Substitutions in a nanobody against a bacterial DUF302 domain-containing protein

Target, the DUF302 domain-containing protein: MSYYFAKTLNVPFDQAVEITIAALKQRGFGVLTRIDVKSTLKEKLDVEFRPYVILGACNPRMAHQALQAEDKIGTMLPCNVIVQELDGKSEVAAVDPVASMQAIDNDTLTAIAMKVRDELKATIQSL

Starting nanobody (VHH), the binder: EVQLVESGGGLVQAGGSLRLSCAASGFSVSSYPMDWYRQAPGKQRVVVASIVIAGLTAYSNSVKGRFTISRDNAKNTVYLQMNSLKPEDTAVYYCAADYSEIYEREPNYYWGQGTQVTVSS

This is the structural model for those sequences.
């Protein structure tokens, strides 16, 4: 049982980030937030970390439906997609929102989460 | 049977251009990520260009801006347009199809036989 979908790309980290953003856009997801973990840890803790970004991906139509179904669902939005450098290769991983939202007892939200899961999985499969 | 057959290699002077072709059979080039790798004498095989299933492209830093990967789905062929060639581009170039599954960490590639590119000064 997994909380993510992942694929390793044989491309440099910066281009893996570019490809990921473009692939998300092709499926209707805009990237609303970006956290550069390497630079943040260097700034805050003076520690070296591998290239690692967290992208907050949002499909506005699906997000609007989720917000109508569950008023506190914004605590789980946007859906995170990460890109990181591991063993000299670039890894892309997207959250499985069905797994991340399983504590929420809301059948309408579950149906929306399944649609988002399928689109995020398809995004990863398209890489 | 999956087959990849590269062609278009040869001898070219520095600053010149070549277009490599990779004819695929046994699968559709639009259904799997496709890569070009190269192996210089005494060196390990390294990726230089990739096109993912979605059609987005990426390149190693050494070739970015000079090489272009593309595919023609009707001909089931992947191309590498190589411009502004340098002697350090001299290598055997391999086409590869990436059959790796989602979650797989180990590569599962099919390879062509390779085509030699030699760039003279």
């Amino acid at each position: 049982m997994s909380y993510y979908f992942a694929k390793t790309l044989n491309v440099p980290f910066d281009q893996a980030v570019e490809i990921t953003i473009a692939a998300l856009k092709q499926r209707g997801f805009g990237v609303l937030t970006r956290i550069d973990v390497k630079s943040t840890l260097k700034e805050k803790l003076d520690v070296e970390f591998r290239p690692y970004v967290i992208l907050g991906a949002c499909n506005p139509r699906m997000a609007h439906q989720a917000l109508q179904a569950e008023d506190k669902i914004g605590t789980m939005l946007p859906c995170n997609v990460i890109v990181q450098e591991l063993d000299g290769k670039s890894e892309v991983a997207a959250v499985d929102p069905v797994a991340s939202m399983q504590a929420i007892d809301n059948d309408t939200l579950t149906a929306i989460a399944m649609k988002v899961r399928d689109e995020l999985k398809a995004t990863i499969q398209s890489l | 049977e999956v087959q990849l057959v590269e062609s278009g290699g040869g001898l070219v002077q520095a600053g010149g251009s070549l277009r490599l072709s990779c004819a695929a059979s046994g699968f559709s080039v639009s259904s799997y990520p496709m890569d070009w790798y190269r192996q210089a004498p005494g060196k390990q095989r390294v990726v230089v260009a990739s096109i993912v299933i979605a059609g987005l492209t990426a390149y190693s830093n050494s070739v970015k801006g000079r090489f272009t990967i593309s595919r023609d789905n009707a001909k089931n062929t992947v191309y590498l347009q190589m411009n502004s060639l340098k002697p350090e581009d001299t290598a055997v170039y391999y086409c590869a199809a990436d059959y790796s599954e989602i979650y797989e960490r180990e590569p599962n590639y099919y390879w062509g036989q390779g085509t030699q590119v030699t760039v003279s000064s």

The site spans helices and strands. The binder's CDR2 lies against target helix residues Q15, I19, A22, A23 and S126. Its CDR3 meets the target strand at Y4, F5 and A6, and its framework reaches target loop residue N10. Every structure and every effect on binding described here comes from computation, not experiment.

Numbering runs sequentially along each chain, not by an antibody scheme. Each candidate is made from, and compared with, the best design so far, called the parent sequence.

1. Y103F/Y109E changes CDR3, where Y103 packs against target Y4 and F5 and hydrogen-bonds to that strand's backbone, while binder Y109 hydrogen-bonds to target N10. The predicted result is a large loss of binding, so the parent sequence stays. No reliable pose emerges. Lost side-chain hydrogen bonds or the new charge may be responsible, but the two substitutions cannot be separated.

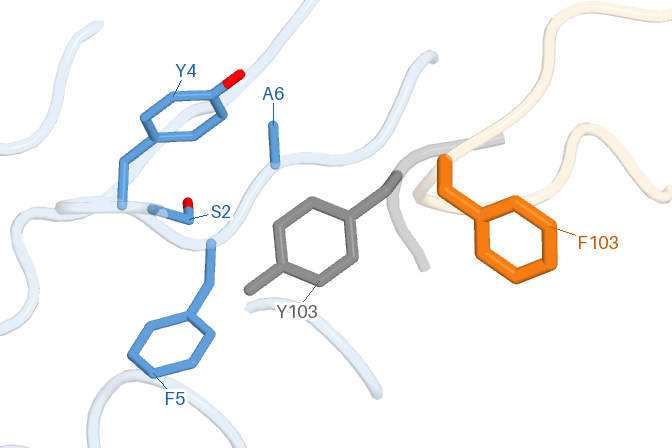
Y103F, with the old side chain gray, the new one orange, and target S2, Y4, F5 and A6 blue. The close-ups each come from a single predicted structure, whose polar contacts are dashed; only those that persist from model to model count as bonds in the text.

2. V52S/T57V changes CDR2, where V52 rests against target L127 and binder T57 grazes target I19. Following these substitutions, the binder is expected to bind far less tightly, and both are dropped. It cannot be placed on the target with confidence. Serine may weaken a hydrophobic contact, though T57V could also contribute.

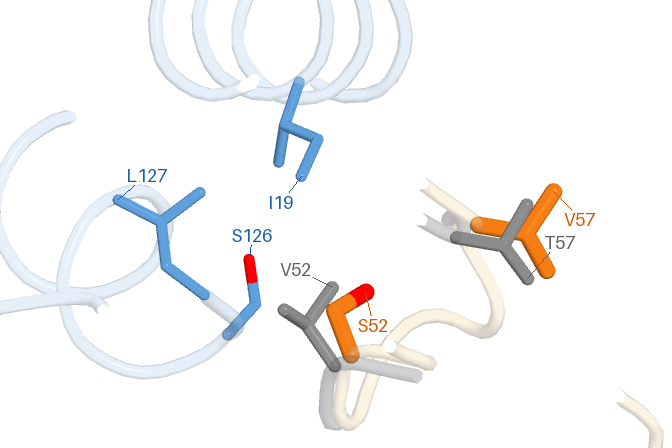
V52S/T57V beside target I19, S126 and L127.

3. L56P/N108Y replaces a CDR2 leucine lying on target I19, A22 and A23, and a CDR3 asparagine with no lasting contact. Modelled binding shows essentially no change, so the parent sequence stays. Binder P56 covers target I19, A22 and Q26, while binder Y108 remains unengaged. Gains elsewhere, including a salt bridge from binder K64 to target E18, may offset lost packing, such as that on target V11 and F5.

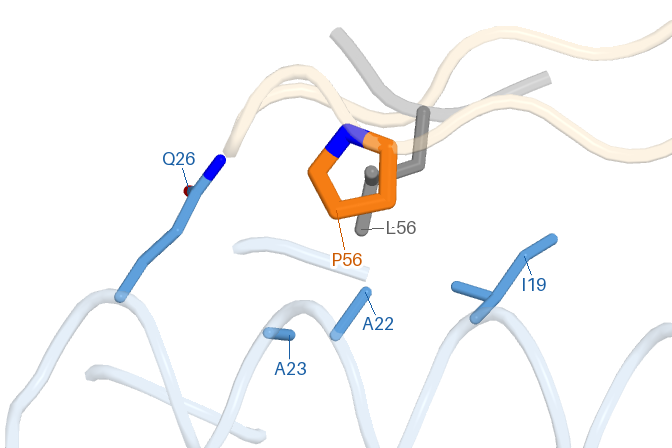
L56P beside target I19, A22, A23 and Q26.

4. L56K puts lysine in place of the same leucine on target I19, A22 and A23. The predicted outcome is a large loss of affinity, and leucine is retained. There is no dependable pose to inspect, but this nonpolar patch probably offers little to compensate for taking a charged group out of water.

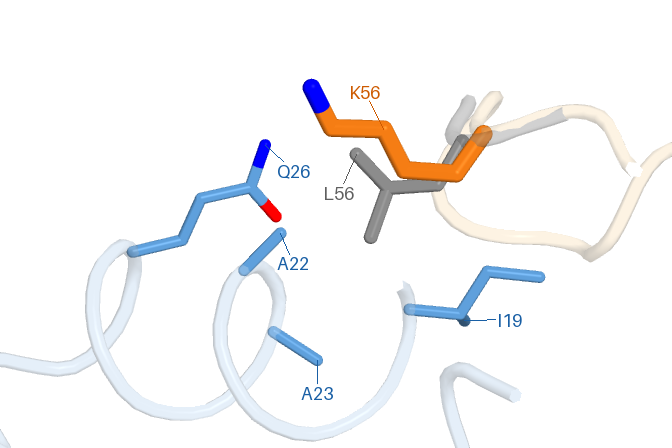
L56K beside target I19, A22, A23 and Q26.

5. L56M exchanges that leucine, still on target I19, A22 and A23, for methionine. Computed binding shows a large gain, and this candidate becomes the parent sequence. Methionine touches the same residues, and binder V52 now also reaches target I19. A flexible, unbranched hydrophobic side chain may let CDR2 settle more closely against the helix.

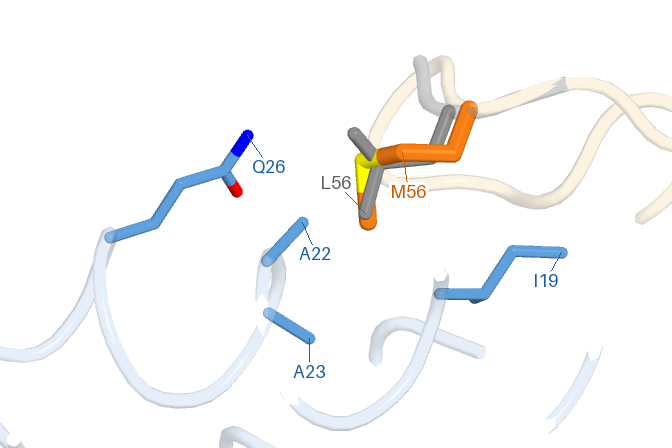
L56M beside target I19, A22, A23 and Q26.

6. A54V enlarges a CDR2 alanine that touches target S126 and shares a backbone hydrogen bond with it. The binder is then expected to bind less tightly, so alanine stays. Valine keeps both interactions, and binder D35 and S50 gain hydrogen bonds to target N10, but binder V52 loses target I19. The branched side chain may nudge CDR2 out of its close fit.

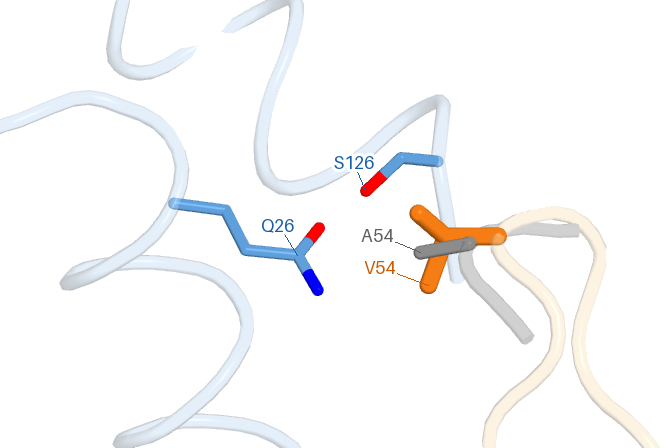
A54V beside target Q26 and S126.

7. I102M alters a CDR3 residue that packs against target I124. The prediction is about level with the parent sequence, which is kept. Methionine spreads across target F5, A6, I124 and Q125. The wider contact brings no clear benefit, perhaps because holding a flexible side chain in place has a cost.

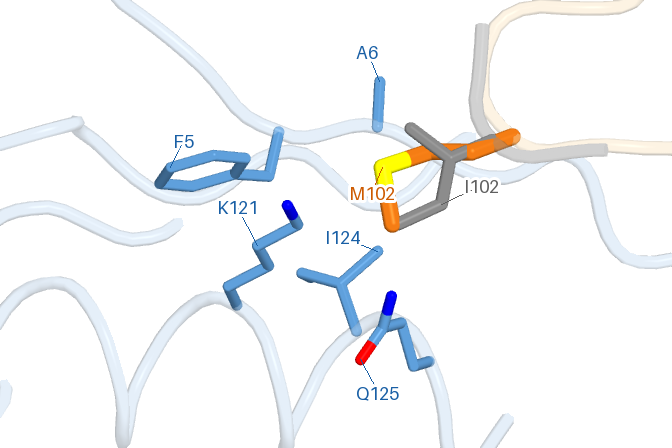
I102M beside target F5, A6, K121, I124 and Q125.

8. P107W replaces a CDR3 proline that only brushes target K89. Predicted affinity falls sharply, and the substitution is discarded. No trustworthy pose is found. Tryptophan's large, rigid ring system may not fit the space beside the target strands.

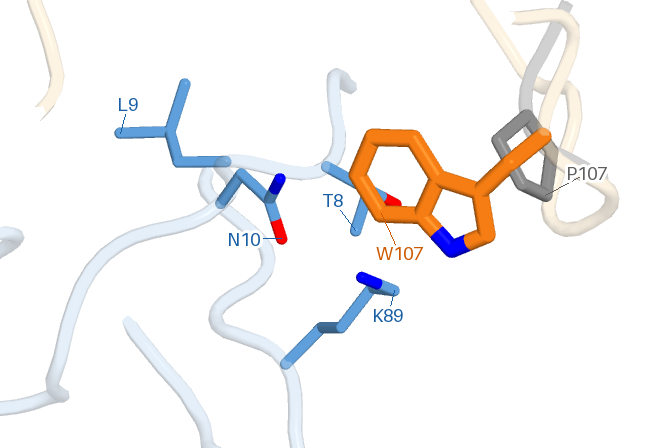
P107W beside target T8, L9, N10 and K89.

9. P33R/M56L changes a CDR1 proline that skims target K7 and L127, and reverts the methionine on target I19, A22 and A23. The computed result is a loss of binding, so the parent sequence stands. Arginine meets target L9 and leucine adds target Q26 to the helix contacts, but binder Y59 loses its backbone hydrogen bond to target Q15. Given candidate 5, removing methionine could account for the loss by itself.

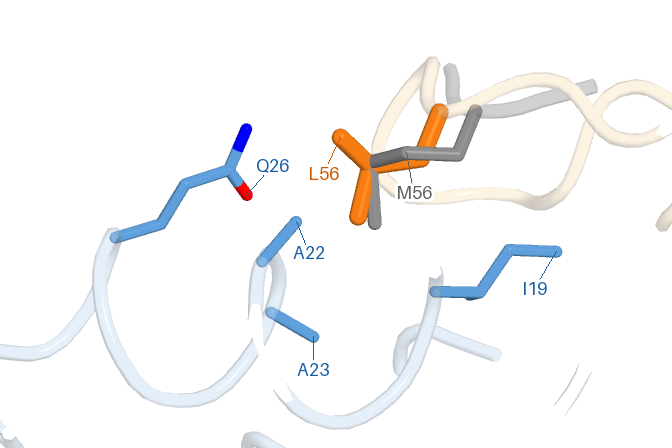
M56L beside target I19, A22, A23 and Q26.

10. P33Q/Y103F changes the same lightly engaged proline and the tyrosine on target Y4, F5 and A6. With these substitutions, the binder is predicted to hold the target less tightly, and neither is kept. Glutamine only grazes target L9, N10 and V11. Phenylalanine preserves the packing and the backbone bond to target A6, but lacks the hydroxyl that bonds to the backbone of target Y4. That may matter, although P33Q could share the cost.

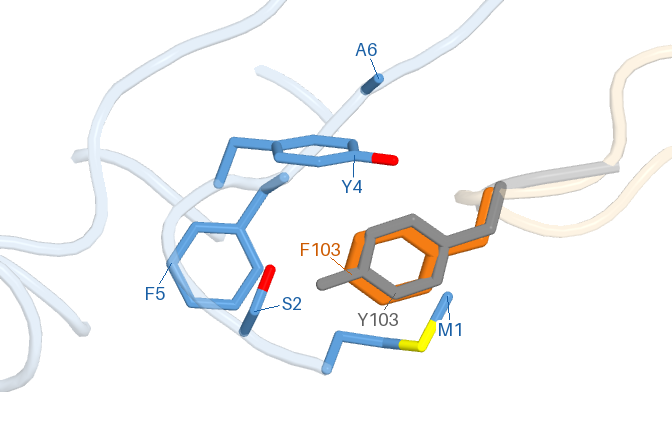
Y103F beside target M1, S2, Y4, F5 and A6.

11. E104S/P107L changes CDR3 residues in marginal contact with target T8 and K89, respectively. Modelled binding improves, and both substitutions enter the parent sequence. Serine still only brushes target T8, whereas leucine packs against target T8, N10 and K89. The new packing is a plausible cause, though this candidate alone cannot assign the credit.

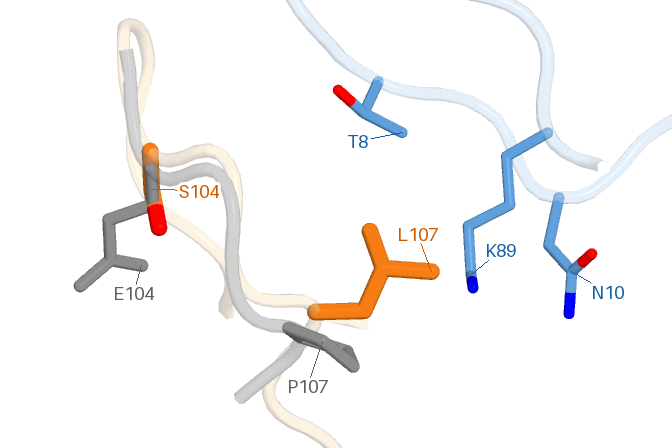
E104S/P107L beside target T8, N10 and K89.

12. A54T/T57W replaces the alanine on target S126 and a threonine that lightly touches target Q15 and I19. The predicted outcome is a large loss of affinity, leaving the parent sequence unchanged. The binder's placement is uncertain. Threonine branches like valine and may disturb binder position 54 similarly, but the bulky tryptophan could also interfere.

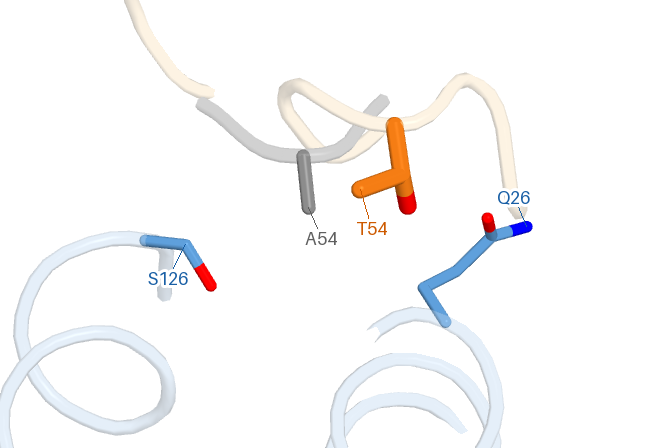
A54T beside target Q26 and S126.

13. Y59F removes the hydroxyl from a CDR2 residue whose backbone hydrogen-bonds to target Q15. Computed binding is roughly at parity with the parent sequence, so tyrosine stays. Phenylalanine makes the same bond, which suggests that the hydroxyl contributes little here.

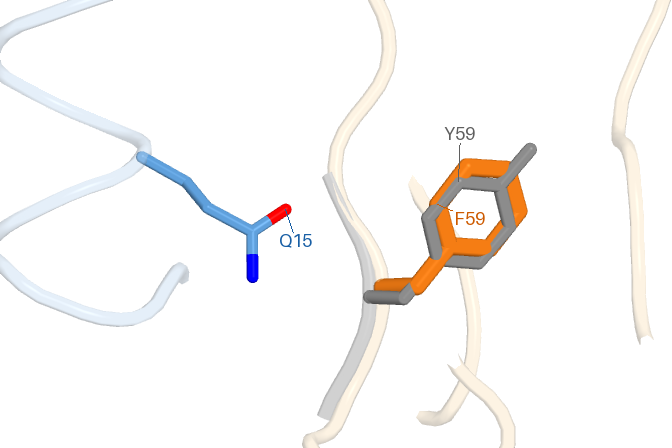
Y59F beside target Q15.

14. Y103R/Y109N replaces the tyrosine on target Y4, F5 and A6, and another that now only skims target N10. The binder is expected to bind far less tightly, and both substitutions are dropped. Arginine keeps the hydrogen bonds to the strand and touches target S2 and F5, but loses packing against target Y4. Asparagine makes no lasting contact, and binder K64 leaves target Q15. Lost aromatic packing is a possible cause, though neither substitution is tested alone.

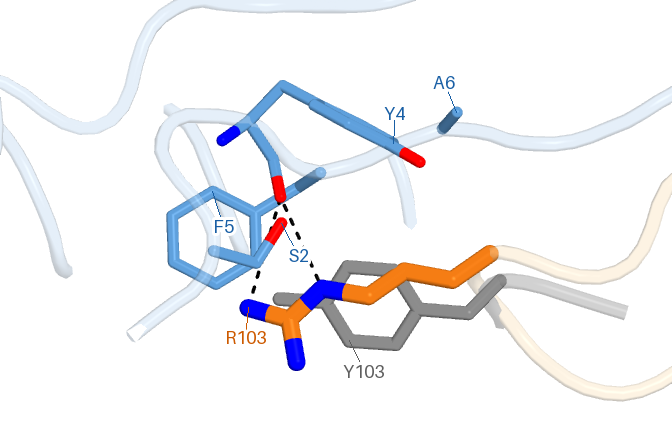
Y103R beside target S2, Y4, F5 and A6.

15. P33Y changes only the CDR1 proline that skims target K7 and L127. Predicted binding is far weaker than for the parent sequence, so proline remains. Tyrosine packs against target L9 and hydrogen-bonds to the backbone of target N10. These contacts do not explain the loss, although the large ring might crowd nearby binder loops.

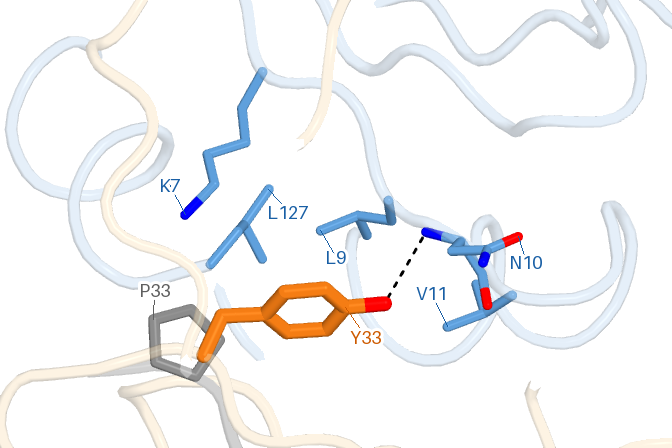
P33Y beside target K7, L9, N10, V11 and L127.

16. A54Q puts a longer, polar side chain in place of the alanine on target S126. A large loss of affinity is predicted, and alanine is kept. Glutamine retains the backbone bond, adds another hydrogen bond to target S126, and reaches target A23 and Q26. The contacts alone do not account for this, but together with A54V the result suggests a preference for a small residue.

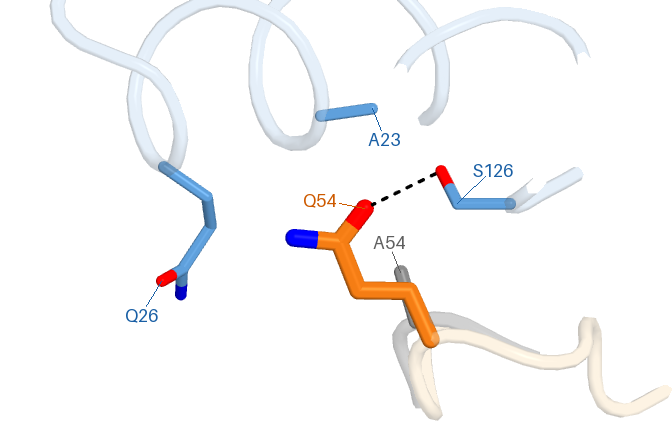
A54Q beside target A23, Q26 and S126.

17. I102M/S104E changes the isoleucine on target I124 and the serine grazing target T8. Computed binding shows a gain, and this candidate becomes the parent sequence. Methionine contacts target F5, A6, K121, I124 and Q125, while the restored glutamate makes a backbone hydrogen bond to target T8. This candidate differs from candidate 7 only by P107L, so leucine helps in this background, perhaps by seating CDR3 more firmly along the strand.

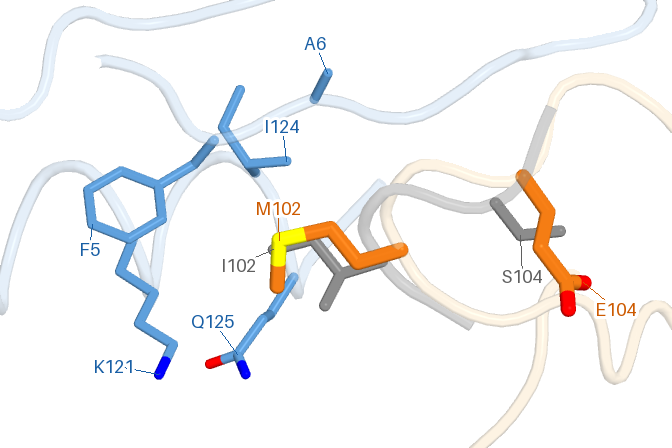
I102M/S104E with target F5, A6, K121, I124 and Q125.

The best design overall carries L56M/I102M/P107L. Its interface is modelled with confidence, and it is predicted to bind far better than the starting nanobody.

Final sequence: EVQLVESGGGLVQAGGSLRLSCAASGFSVSSYPMDWYRQAPGKQRVVVASIVIAGMTAYSNSVKGRFTISRDNAKNTVYLQMNSLKPEDTAVYYCAADYSEMYERELNYYWGQGTQVTVSS

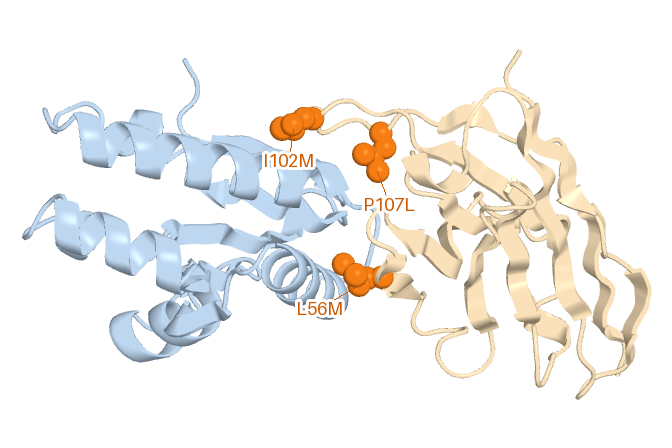
The whole final complex, with the target pale blue, the binder pale orange and the side chains of L56M/I102M/P107L as orange spheres.

On the target helices, the predictions favor close hydrophobic packing by CDR2. Methionine is the best residue tried at binder position 56, over target I19, A22 and A23, and binder V52 spans target I19 and L127. Binder position 54 favors a small alanine, where the loop's backbone bonds to target S126. Binder position 59 works through its backbone and accepts tyrosine or phenylalanine.

Along the target strand, they favor keeping binder Y103, which combines aromatic packing with hydrogen bonds. Leucine suits binder position 107, against target T8, N10 and K89, and methionine at binder position 102 is favored in company with L107 and E104. Binder Y37 and V47 hold target N10, and binder R105 forms a salt bridge with target E91.

The predictions argue against lysine at binder position 56, larger residues at 54, and bulky aromatics at 33 or 107. They also caution against judging a substitution by its added contacts, since P33Y and A54Q both gain contacts while losing much predicted affinity.